# Mutational analysis of a nanobody designed against SecB

The site posed a mixed chemical problem: it combined strands, whose backbone needs well-aligned hydrogen-bond partners, with both hydrophobic and charged side chains. The target was the preprotein translocase subunit SecB from Rikenellaceae, and the binder was a nanobody. No binding was measured, and every structure and outcome described here was computed.

Target sequence: MNTETNILFSLESIEEILYSISSCDSMAHTCINRETLRVQFMTQTFLNIKNNQVKIKVGTKYDIQEVSVLNLELLFVFGINNIDNLVSVDRDNMKLNFKADLIPTFINVAIGGMRGVLYEKVKSTILEAYPLPLIDLQELIKQNTFHVEE

Starting nanobody: QVQLQESGGGLVQAGGSLRLSCAASEHTSSILAMGWFRQAPGKEREFVAAINWKGTKTYYADSVKGRFTISRDNAKRTQYLQMSSLKPEDTAVYYCAATNVVGRPAIEEKYKYWGQGTQVTVSS

Modelled complex:
């Protein structure tokens, strides 16, 4: 666990970017089980250096027999007291220089929040029995992309 | 919103030269690199060249190294692709693009802003 005595951060907001779910009637003729259900998960990280913010976008899609039945995207906005103590942008080499290892912590917070929101969104649907699967954090970090914002 | 406008395409004989230009509508601090991609009929769009925003680093696809040169005029917010020793296989629609995503600039999926494309035809 990284405890940063020089870096203070807070969760400033959670924003719903996208939500769609198929109606119960349209799902009634699908064959849902572990063999027909596919769940995808994604993350993207946005850095707003000027505003001292790190934003984590998390998304999930549920497909039954290759038909999309659920799509949810959330944006978690973290405020940093001094983002220069966390990261700098090397525009010449198009890379980031991280000074502290907080991004995995932010992704974990976003995953937990997504699981809670998803639970409420799918309550009383046939998808209620299929919570967000356990997520391989190392795979997510490897696939996570970093976007510079103004 | 960054808007990109290509110019300079046309018809040229094999062995000839063309210079493509890409003008950006505004300066933005989030853009990390500008690039050129091309798409031949019936083929996937492919990377051609890229330049970092400051103009100090360049990147080229192997198929164009030594023949194409990317450059930038910061005062005019304009990127240039000087194409020399053109071959019929260079025939394609050429797209200017810009990215705010960290990492290698040769990856098409990182590019958020795209121009409309300009046709380059190299006759044999």
């Amino acid at each position: 666990m990284n405890t940063e005595t020089n870096i203070l951060f807070s969760l400033e907001s959670i924003e719903e970017i996208l939500y769609s779910i198929s109606s119960c009637d349209s799902m009634a003729h699908t064959c849902i089980n572990r063999e027909t259900l596919r769940v995808q998960f994604m993350t993207q990280t946005f850095l707003n250096i000027k505003n001292n913010q790190v934003k984590i976008k998390v998304g999930t899609k549920y497909d039954i027999q290759e038909v999309s039945v659920l799509n949810l995207e959330l944006l978690f906005v973290f405020g940093i007291n001094n983002i220069d103590n966390l990261v700098s942008v090397d525009r010449d080499n198009m890379k980031l220089n991280f000074k502290a290892d907080l991004i995995p912590t932010f992704i974990n917070v976003a995953i937990g929040g997504m699981r809670g929101v998803l639970y409420e969104k799918v309550k009383s649907t046939i998808l209620e029995a299929y919570p967000l699967p356990l997520i391989d954090l190392q795979e997510l970090i490897k696939q996570n992309t970093f976007h510079v914002e103004e | 919103q960054v808007q990109l406008q290509e110019s300079g395409g046309g018809l040229v004989q094999a062995g000839g030269s063309l210079r493509l230009s890409c003008a950006a509508s505004e300066h933005t601090s989030s853009i990390l690199a500008m690039g050129w991609f091309r798409q031949a009929p019936g083929k996937e769009r492919e990377f051609v060249a890229a330049i970092n925003w400051k103009g100090t680093k360049t990147y080229y696809a192997d198929s164009v190294k030594g023949r194409f040169t990317i450059s930038r005029d910061n005062a005019k917010r304009t990127q240039y692709l000087q194409m020399s020793s053109l071959k019929p296989e260079d025939t394609a629609v050429y797209y200017c693009a810009a990215t705010n995503v960290v990492g290698r600039p040769a990856i098409e999926e990182k590019y958020k802003y795209w121009g409309q494309g300009t046709q380059v035809t190299v006759s044999s």

Numbering is sequential along each chain and follows no antibody scheme. Target residues are marked "SecB" or "target"; all others belong to the nanobody. Each step was compared with the baseline, the best design up to that point.

## Step 1. p.Lys54Arg/p.Asn100Ile

Lys54 in CDR2 lay against SecB Asp92, while Asn100 in CDR3 hydrogen-bonded to the backbone of SecB Val148 through both main chain and side chain. With p.Lys54Arg/p.Asn100Ile, the nanobody's predicted hold loosened greatly. No reliable complex emerged. Isoleucine cannot reproduce the amide's hydrogen bond, a plausible cause, although the mutations were not separated.

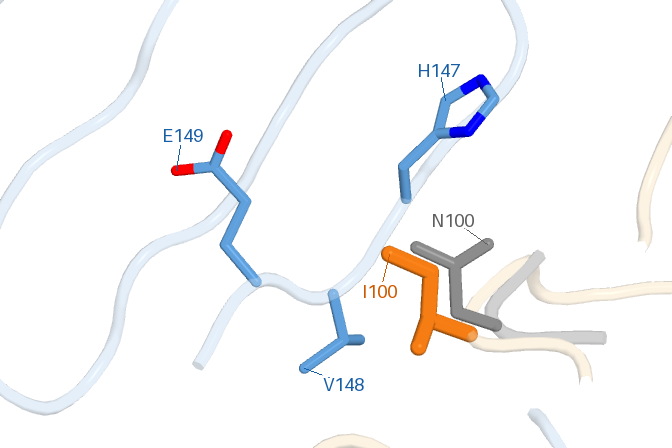
Close-up of p.Asn100Ile near SecB His147, Val148 and Glu149, with the old side chain gray, the new one orange and target residues blue. Here and below, any dashes link polar atoms that lie close in one sampled model; the text counts only contacts that most of the models share.

## Step 2. p.Thr28Ser/p.Asn100Asp

Thr28 in CDR1 only grazed SecB Arg91 and Glu150, and Asn100 bonded to SecB Val148. If p.Thr28Ser/p.Asn100Asp was introduced, binding was expected to weaken sharply. The binding mode became uncertain. Suspicion again fell on position 100, since aspartate keeps the shape of asparagine but lacks its hydrogen-bond donor.

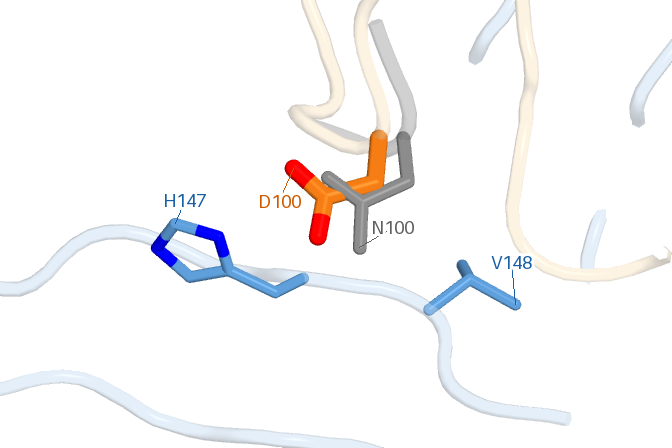
Close-up of p.Asn100Asp with SecB His147 and Val148.

## Step 3. p.Lys110Asn

Lys110 in CDR3 had no persistent target contact. Upon p.Lys110Asn, the complex was predicted to form about as readily, and the baseline was kept. Asn110 also stayed clear, although Ser30 gained a hydrogen bond to SecB Glu150. The lysine's charge appeared dispensable.

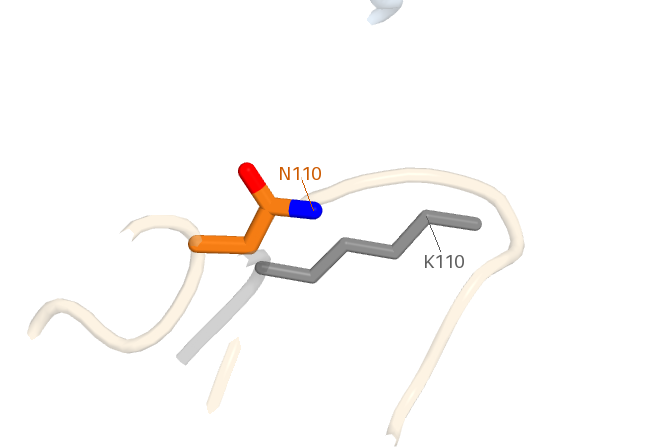
Close-up of p.Lys110Asn, with no target residue near enough to be drawn.

## Step 4. p.Ser29Leu/p.Lys57Arg

The backbone of Ser29 in CDR1 hydrogen-bonded to SecB Arg91, and Lys57 in CDR2 to SecB Asn93. Scoring p.Ser29Leu/p.Lys57Arg suggested poorer predicted binding. Both interactions survived, and Arg57 also rested against target Asn93, so the contacts did not explain the decline.

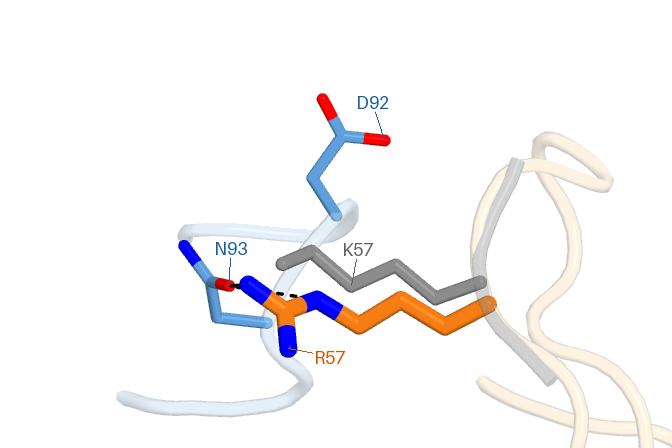
Close-up of p.Lys57Arg with SecB Asp92 and Asn93.

## Step 5. p.Ala106Ile

Ala106 in CDR3 did not consistently reach the target. If p.Ala106Ile were made, the models indicated, binding would probably be improved, and this variant became the baseline. Ile106 made no stable contact either, but Thr28 now packed against SecB Glu150 and the Ser29 backbone bonded to it. The benefit was presumably indirect, perhaps because a larger, branched side chain steadied CDR3.

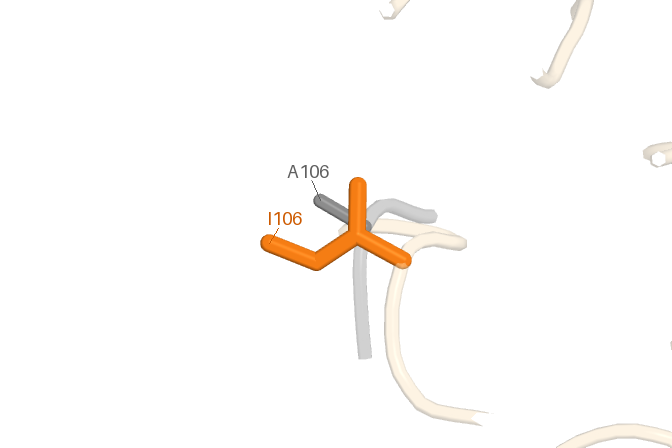
Close-up of p.Ala106Ile, with no target residue within drawing distance.

## Step 6. p.Ser29Lys

Ser29 now hydrogen-bonded to SecB Glu150 through backbone and hydroxyl. With p.Ser29Lys, the modelled hold was essentially unchanged, and the mutation was not retained. Lys29 used its backbone to bond to SecB Arg91 and Glu150 but formed no salt bridge, which may explain why the added charge brought no advantage.

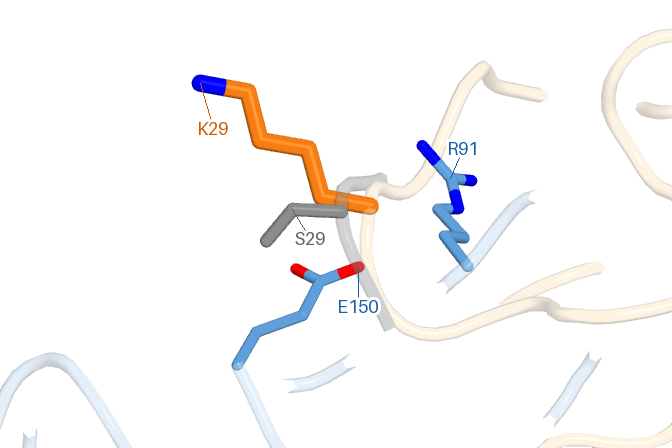
Close-up of p.Ser29Lys with SecB Arg91 and Glu150.

## Step 7. p.Pro105Met

Pro105 in CDR3 sat against SecB Met94. If p.Pro105Met was introduced, binding was predicted to weaken greatly. Met105 still touched target Met94, as Ala33 now did, but Thr28 and the Ser29 backbone lost their contacts with SecB Glu150. Proline's ring restricts the backbone and probably maintained a loop shape that flexible methionine could not.

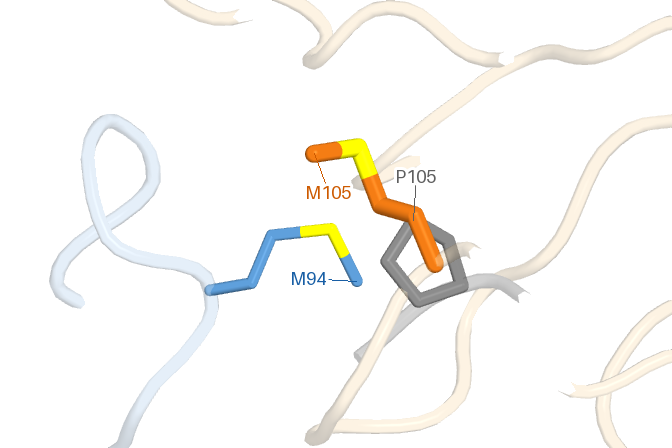
Close-up of p.Pro105Met with SecB Met94.

## Step 8. p.Val102Ile/p.Pro105Phe

Val102 in CDR3 nestled among SecB Lys95, Leu96 and Phe146, pairing backbones with the last; Pro105 touched SecB Met94. Upon p.Val102Ile/p.Pro105Phe, the complex was predicted to form far less readily. The nanobody could not be placed with confidence. Losing the proline may have sufficed, so the effect of enlarging Val102 remained unknown.

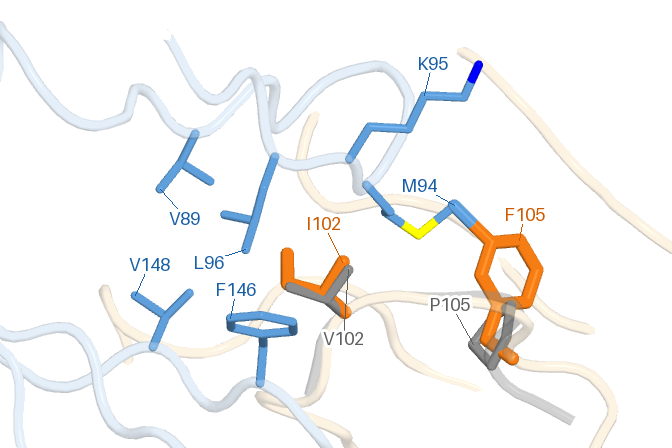
Close-up of p.Val102Ile/p.Pro105Phe with SecB Val89, Met94, Lys95, Leu96, Phe146 and Val148.

## Step 9. p.Thr28Ser/p.Trp53Tyr

Thr28 bonded to SecB Arg91 through its backbone, and both bonded to and packed against SecB Glu150. Trp53 in CDR2 leaned on target Arg91. Scoring p.Thr28Ser/p.Trp53Tyr suggested better predicted binding, and both mutations joined the baseline. Ser28 kept the hydrogen bonds without the packing, and Tyr53 still met the arginine. Aromatic rings suit arginine's flat, charged group, and the smaller ring may have fitted better, but neither mutation was isolated.

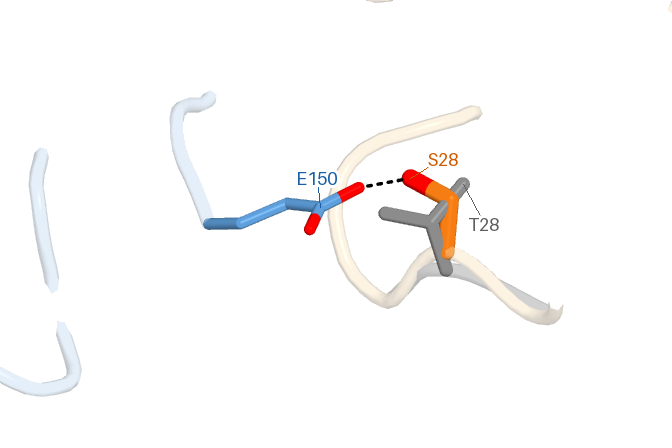
Close-up of p.Thr28Ser with SecB Glu150.

## Step 10. p.Leu32Phe

Leu32 in CDR1 contacted SecB Arg91 and Val148. If p.Leu32Phe were made, computed binding would probably be compromised. Phe32 kept those neighbours and also reached SecB Val89 and Met94. Wider contact evidently did not mean a better fit; the rigid ring may have crowded this largely hydrophobic patch.

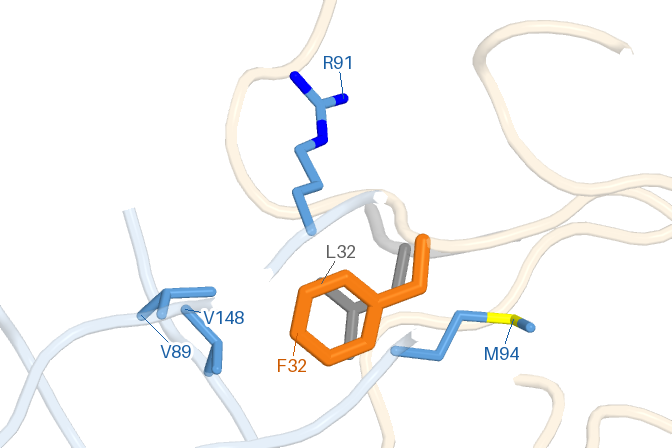
Close-up of p.Leu32Phe with SecB Val89, Arg91, Met94 and Val148.

## Step 11. p.Ser30Thr/p.Tyr53Thr

Ser30 in CDR1 lay along SecB Val148, Glu149 and Glu150, and Tyr53 against SecB Arg91. With p.Ser30Thr/p.Tyr53Thr, the predicted hold loosened. Thr30 preserved its contacts, whereas Thr53 fell short of the target. Lys54 and Tyr59 lost their packing on SecB Asp92 and Met94, respectively, although Ala33 reached the latter. Target Arg91 exchanged its bond with Ser28 for bonds with Ser29 and Asn52. Removal of the aromatic ring seemed the likelier cause.

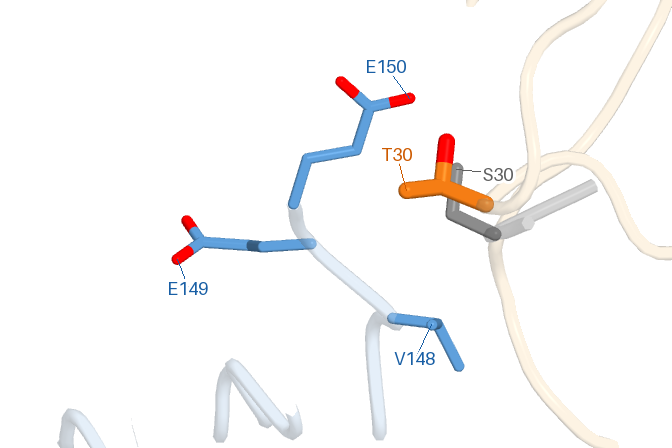
Close-up of p.Ser30Thr with SecB Val148, Glu149 and Glu150.

## Step 12. p.Ser28Thr/p.Asn52Ser

Ser28 bonded to SecB Arg91 and Glu150; Asn52 in CDR2 bonded to SecB Asp92 and touched SecB Met94. If p.Ser28Thr/p.Asn52Ser was introduced, binding was expected to stay about the same, so the baseline stood. Thr28 traded the bond to target Glu150 for packing, Ser52 retained only target Met94, and Leu32 left target Arg91. A new bond from Thr56 to the SecB Asp92 backbone may have compensated.

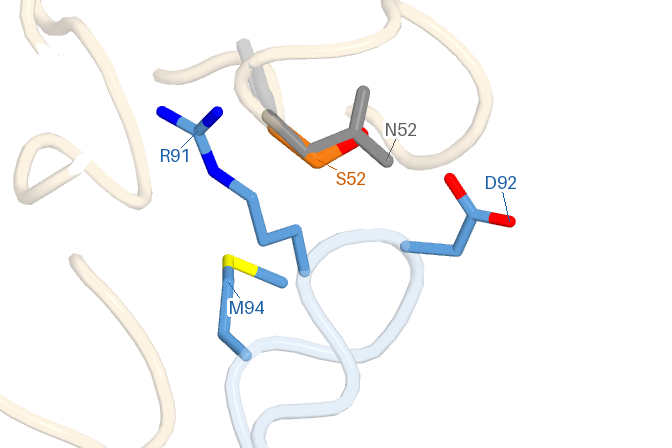
Close-up of p.Asn52Ser with SecB Arg91, Asp92 and Met94.

## Step 13. p.Ser29Phe/p.Leu32Phe

Ser29 now only brushed SecB Arg91 and Glu150, while Leu32 packed against SecB Arg91 and Val148. Upon p.Ser29Phe/p.Leu32Phe, the modelled complex formed much less readily. No dependable arrangement was found. Because Phe32 alone had been less damaging, the second ring probably added to the penalty, perhaps by placing hydrophobic bulk beside charged residues.

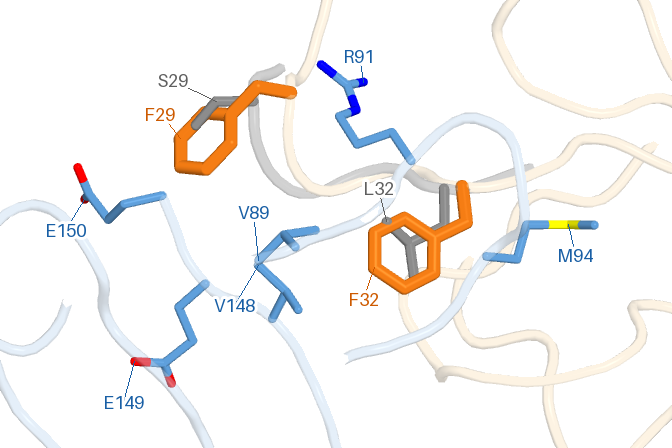
Close-up of p.Ser29Phe/p.Leu32Phe with SecB Val89, Arg91, Met94, Val148, Glu149 and Glu150.

## Step 14. p.Tyr53Gln/p.Thr56Lys

Tyr53 rested on SecB Arg91, and Thr56 in CDR2 hydrogen-bonded to SecB Asp92. Scoring p.Tyr53Gln/p.Thr56Lys suggested poorer predicted binding. Gln53 had no lasting contact, Lys56 scarcely reached the aspartate despite their opposite charges, and the backbone bond to target Arg91 shifted from Ser28 to Ser29. This again fitted an aromatic preference at position 53, though the lost Thr56 bond could also have contributed.

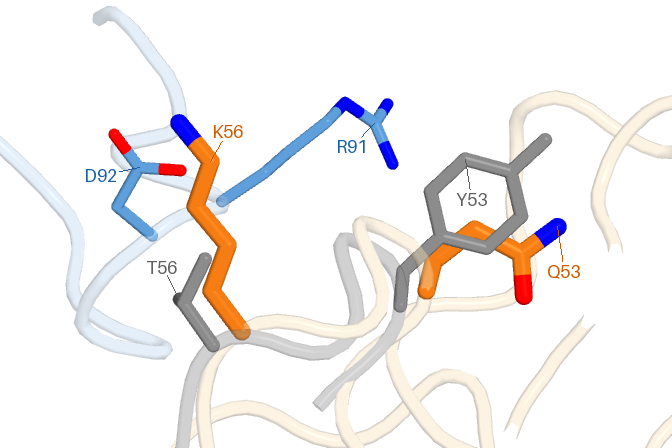
Close-up of p.Tyr53Gln/p.Thr56Lys with SecB Arg91 and Asp92.

## Step 15. p.Asn100Tyr

Asn100 packed against SecB Val148 and bonded to its backbone. If p.Asn100Tyr were made, predicted binding would probably be severely compromised. The models gave no trustworthy placement. Tyrosine can donate a hydrogen bond, but its hydroxyl presumably lay too far out to replace the short amide.

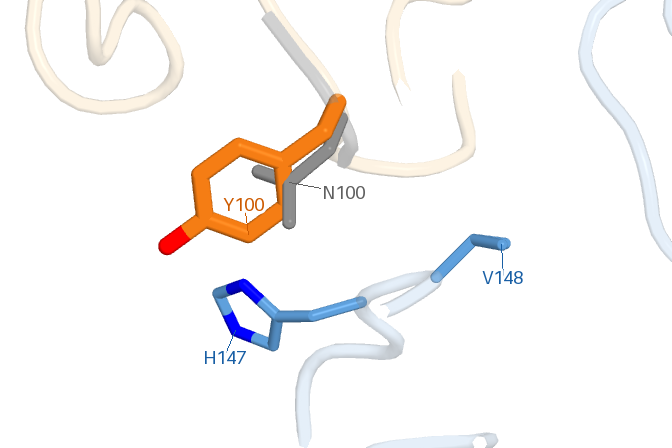
Close-up of p.Asn100Tyr with SecB His147 and Val148.

## Step 16. p.Asn100Asp

The same Asn100, bonded to SecB Val148, was changed to aspartate on its own. With p.Asn100Asp, the computed hold loosened drastically. The complex was again poorly defined, so this mutation could alone account for step 2. A carboxylate cannot donate to a backbone carbonyl and may also have been repelled by SecB Glu149 and Glu150.

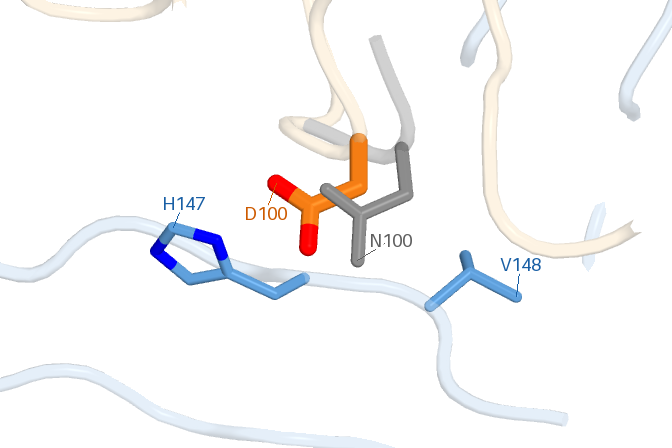
Close-up of p.Asn100Asp beside SecB His147 and Val148.

## Step 17. p.Pro105Ile

Pro105 contacted SecB Met94. If p.Pro105Ile was introduced, binding was expected to weaken greatly. Ile105 preserved that contact, so the contacts did not account for the result. Alongside the methionine and phenylalanine variants, it implied that proline's geometry mattered beyond hydrophobicity.

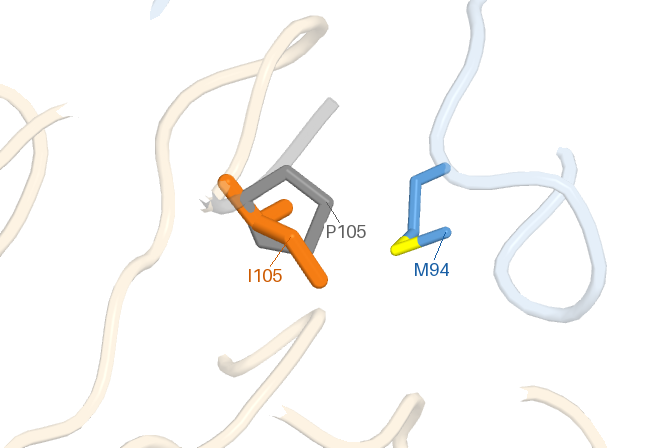
Close-up of p.Pro105Ile with SecB Met94.

## Step 18. p.Ser29His/p.Lys110His

Ser29 lightly touched SecB Arg91 and Glu150, and Lys110 stayed away from the target. Upon p.Ser29His/p.Lys110His, the complex was predicted to form more readily, and both mutations were carried forward. His29 bonded to SecB Glu150 through its backbone, while His110 just reached SecB Thr145. Better seating of CDR1 may have helped, but these modest changes did not establish which histidine mattered.

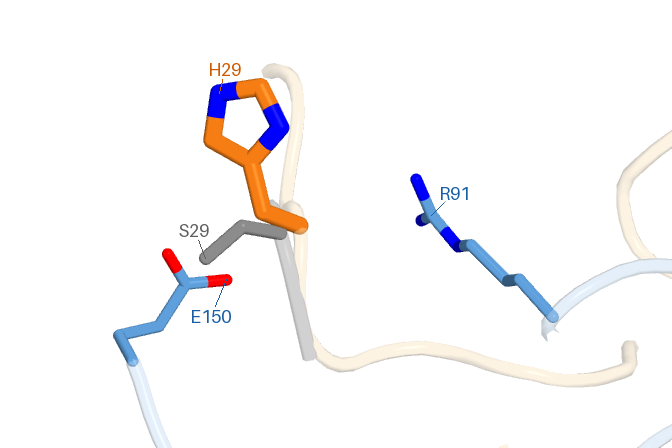
Close-up of p.Ser29His with SecB Arg91 and Glu150.

## The best design

The best design carried p.Thr28Ser/p.Ser29His/p.Trp53Tyr/p.Ala106Ile/p.Lys110His. Its predicted binding was far better than that of the starting nanobody, and its interface was modelled with confidence.

Final nanobody: QVQLQESGGGLVQAGGSLRLSCAASEHSHSILAMGWFRQAPGKEREFVAAINYKGTKTYYADSVKGRFTISRDNAKRTQYLQMSSLKPEDTAVYYCAATNVVGRPIIEEHYKYWGQGTQVTVSS

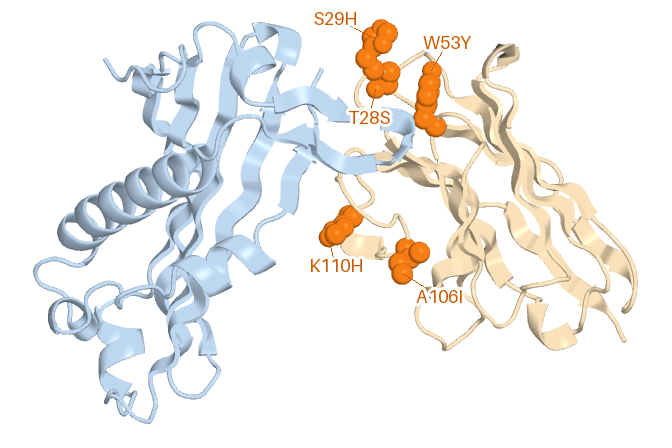
The whole final complex, with SecB pale blue, the nanobody pale orange and side chains differing from the start as orange spheres.

## What the predictions favored

The predictions favored a CDR3 that paired with the target's strands, with Asn100, Val102 and Gly103 bonding backbone to backbone with SecB Val148, Phe146 and Met94, respectively. Position 100 needed its short, neutral amide, and position 105 its proline, beside target Met94. Every variant replacing either fared far worse, even when similar in shape or hydrophobicity.

Around this core, the models preferred leucine over phenylalanine at position 32 and an aromatic ring at position 53, against SecB Arg91. Polar residues at positions 28 to 30 engaged SecB Arg91 and Glu150, often through their backbones, while Lys54 formed a salt bridge with SecB Asp92 and Lys57 bonded to SecB Asn93. Isoleucine was favored over alanine at position 106 despite making no steady contact.

The predictions also argued against non-aromatic residues at position 53 and large hydrophobic ones at position 29, although these were tested only alongside other mutations. Preserving backbone pairing and loop shape appeared more valuable than adding contacts.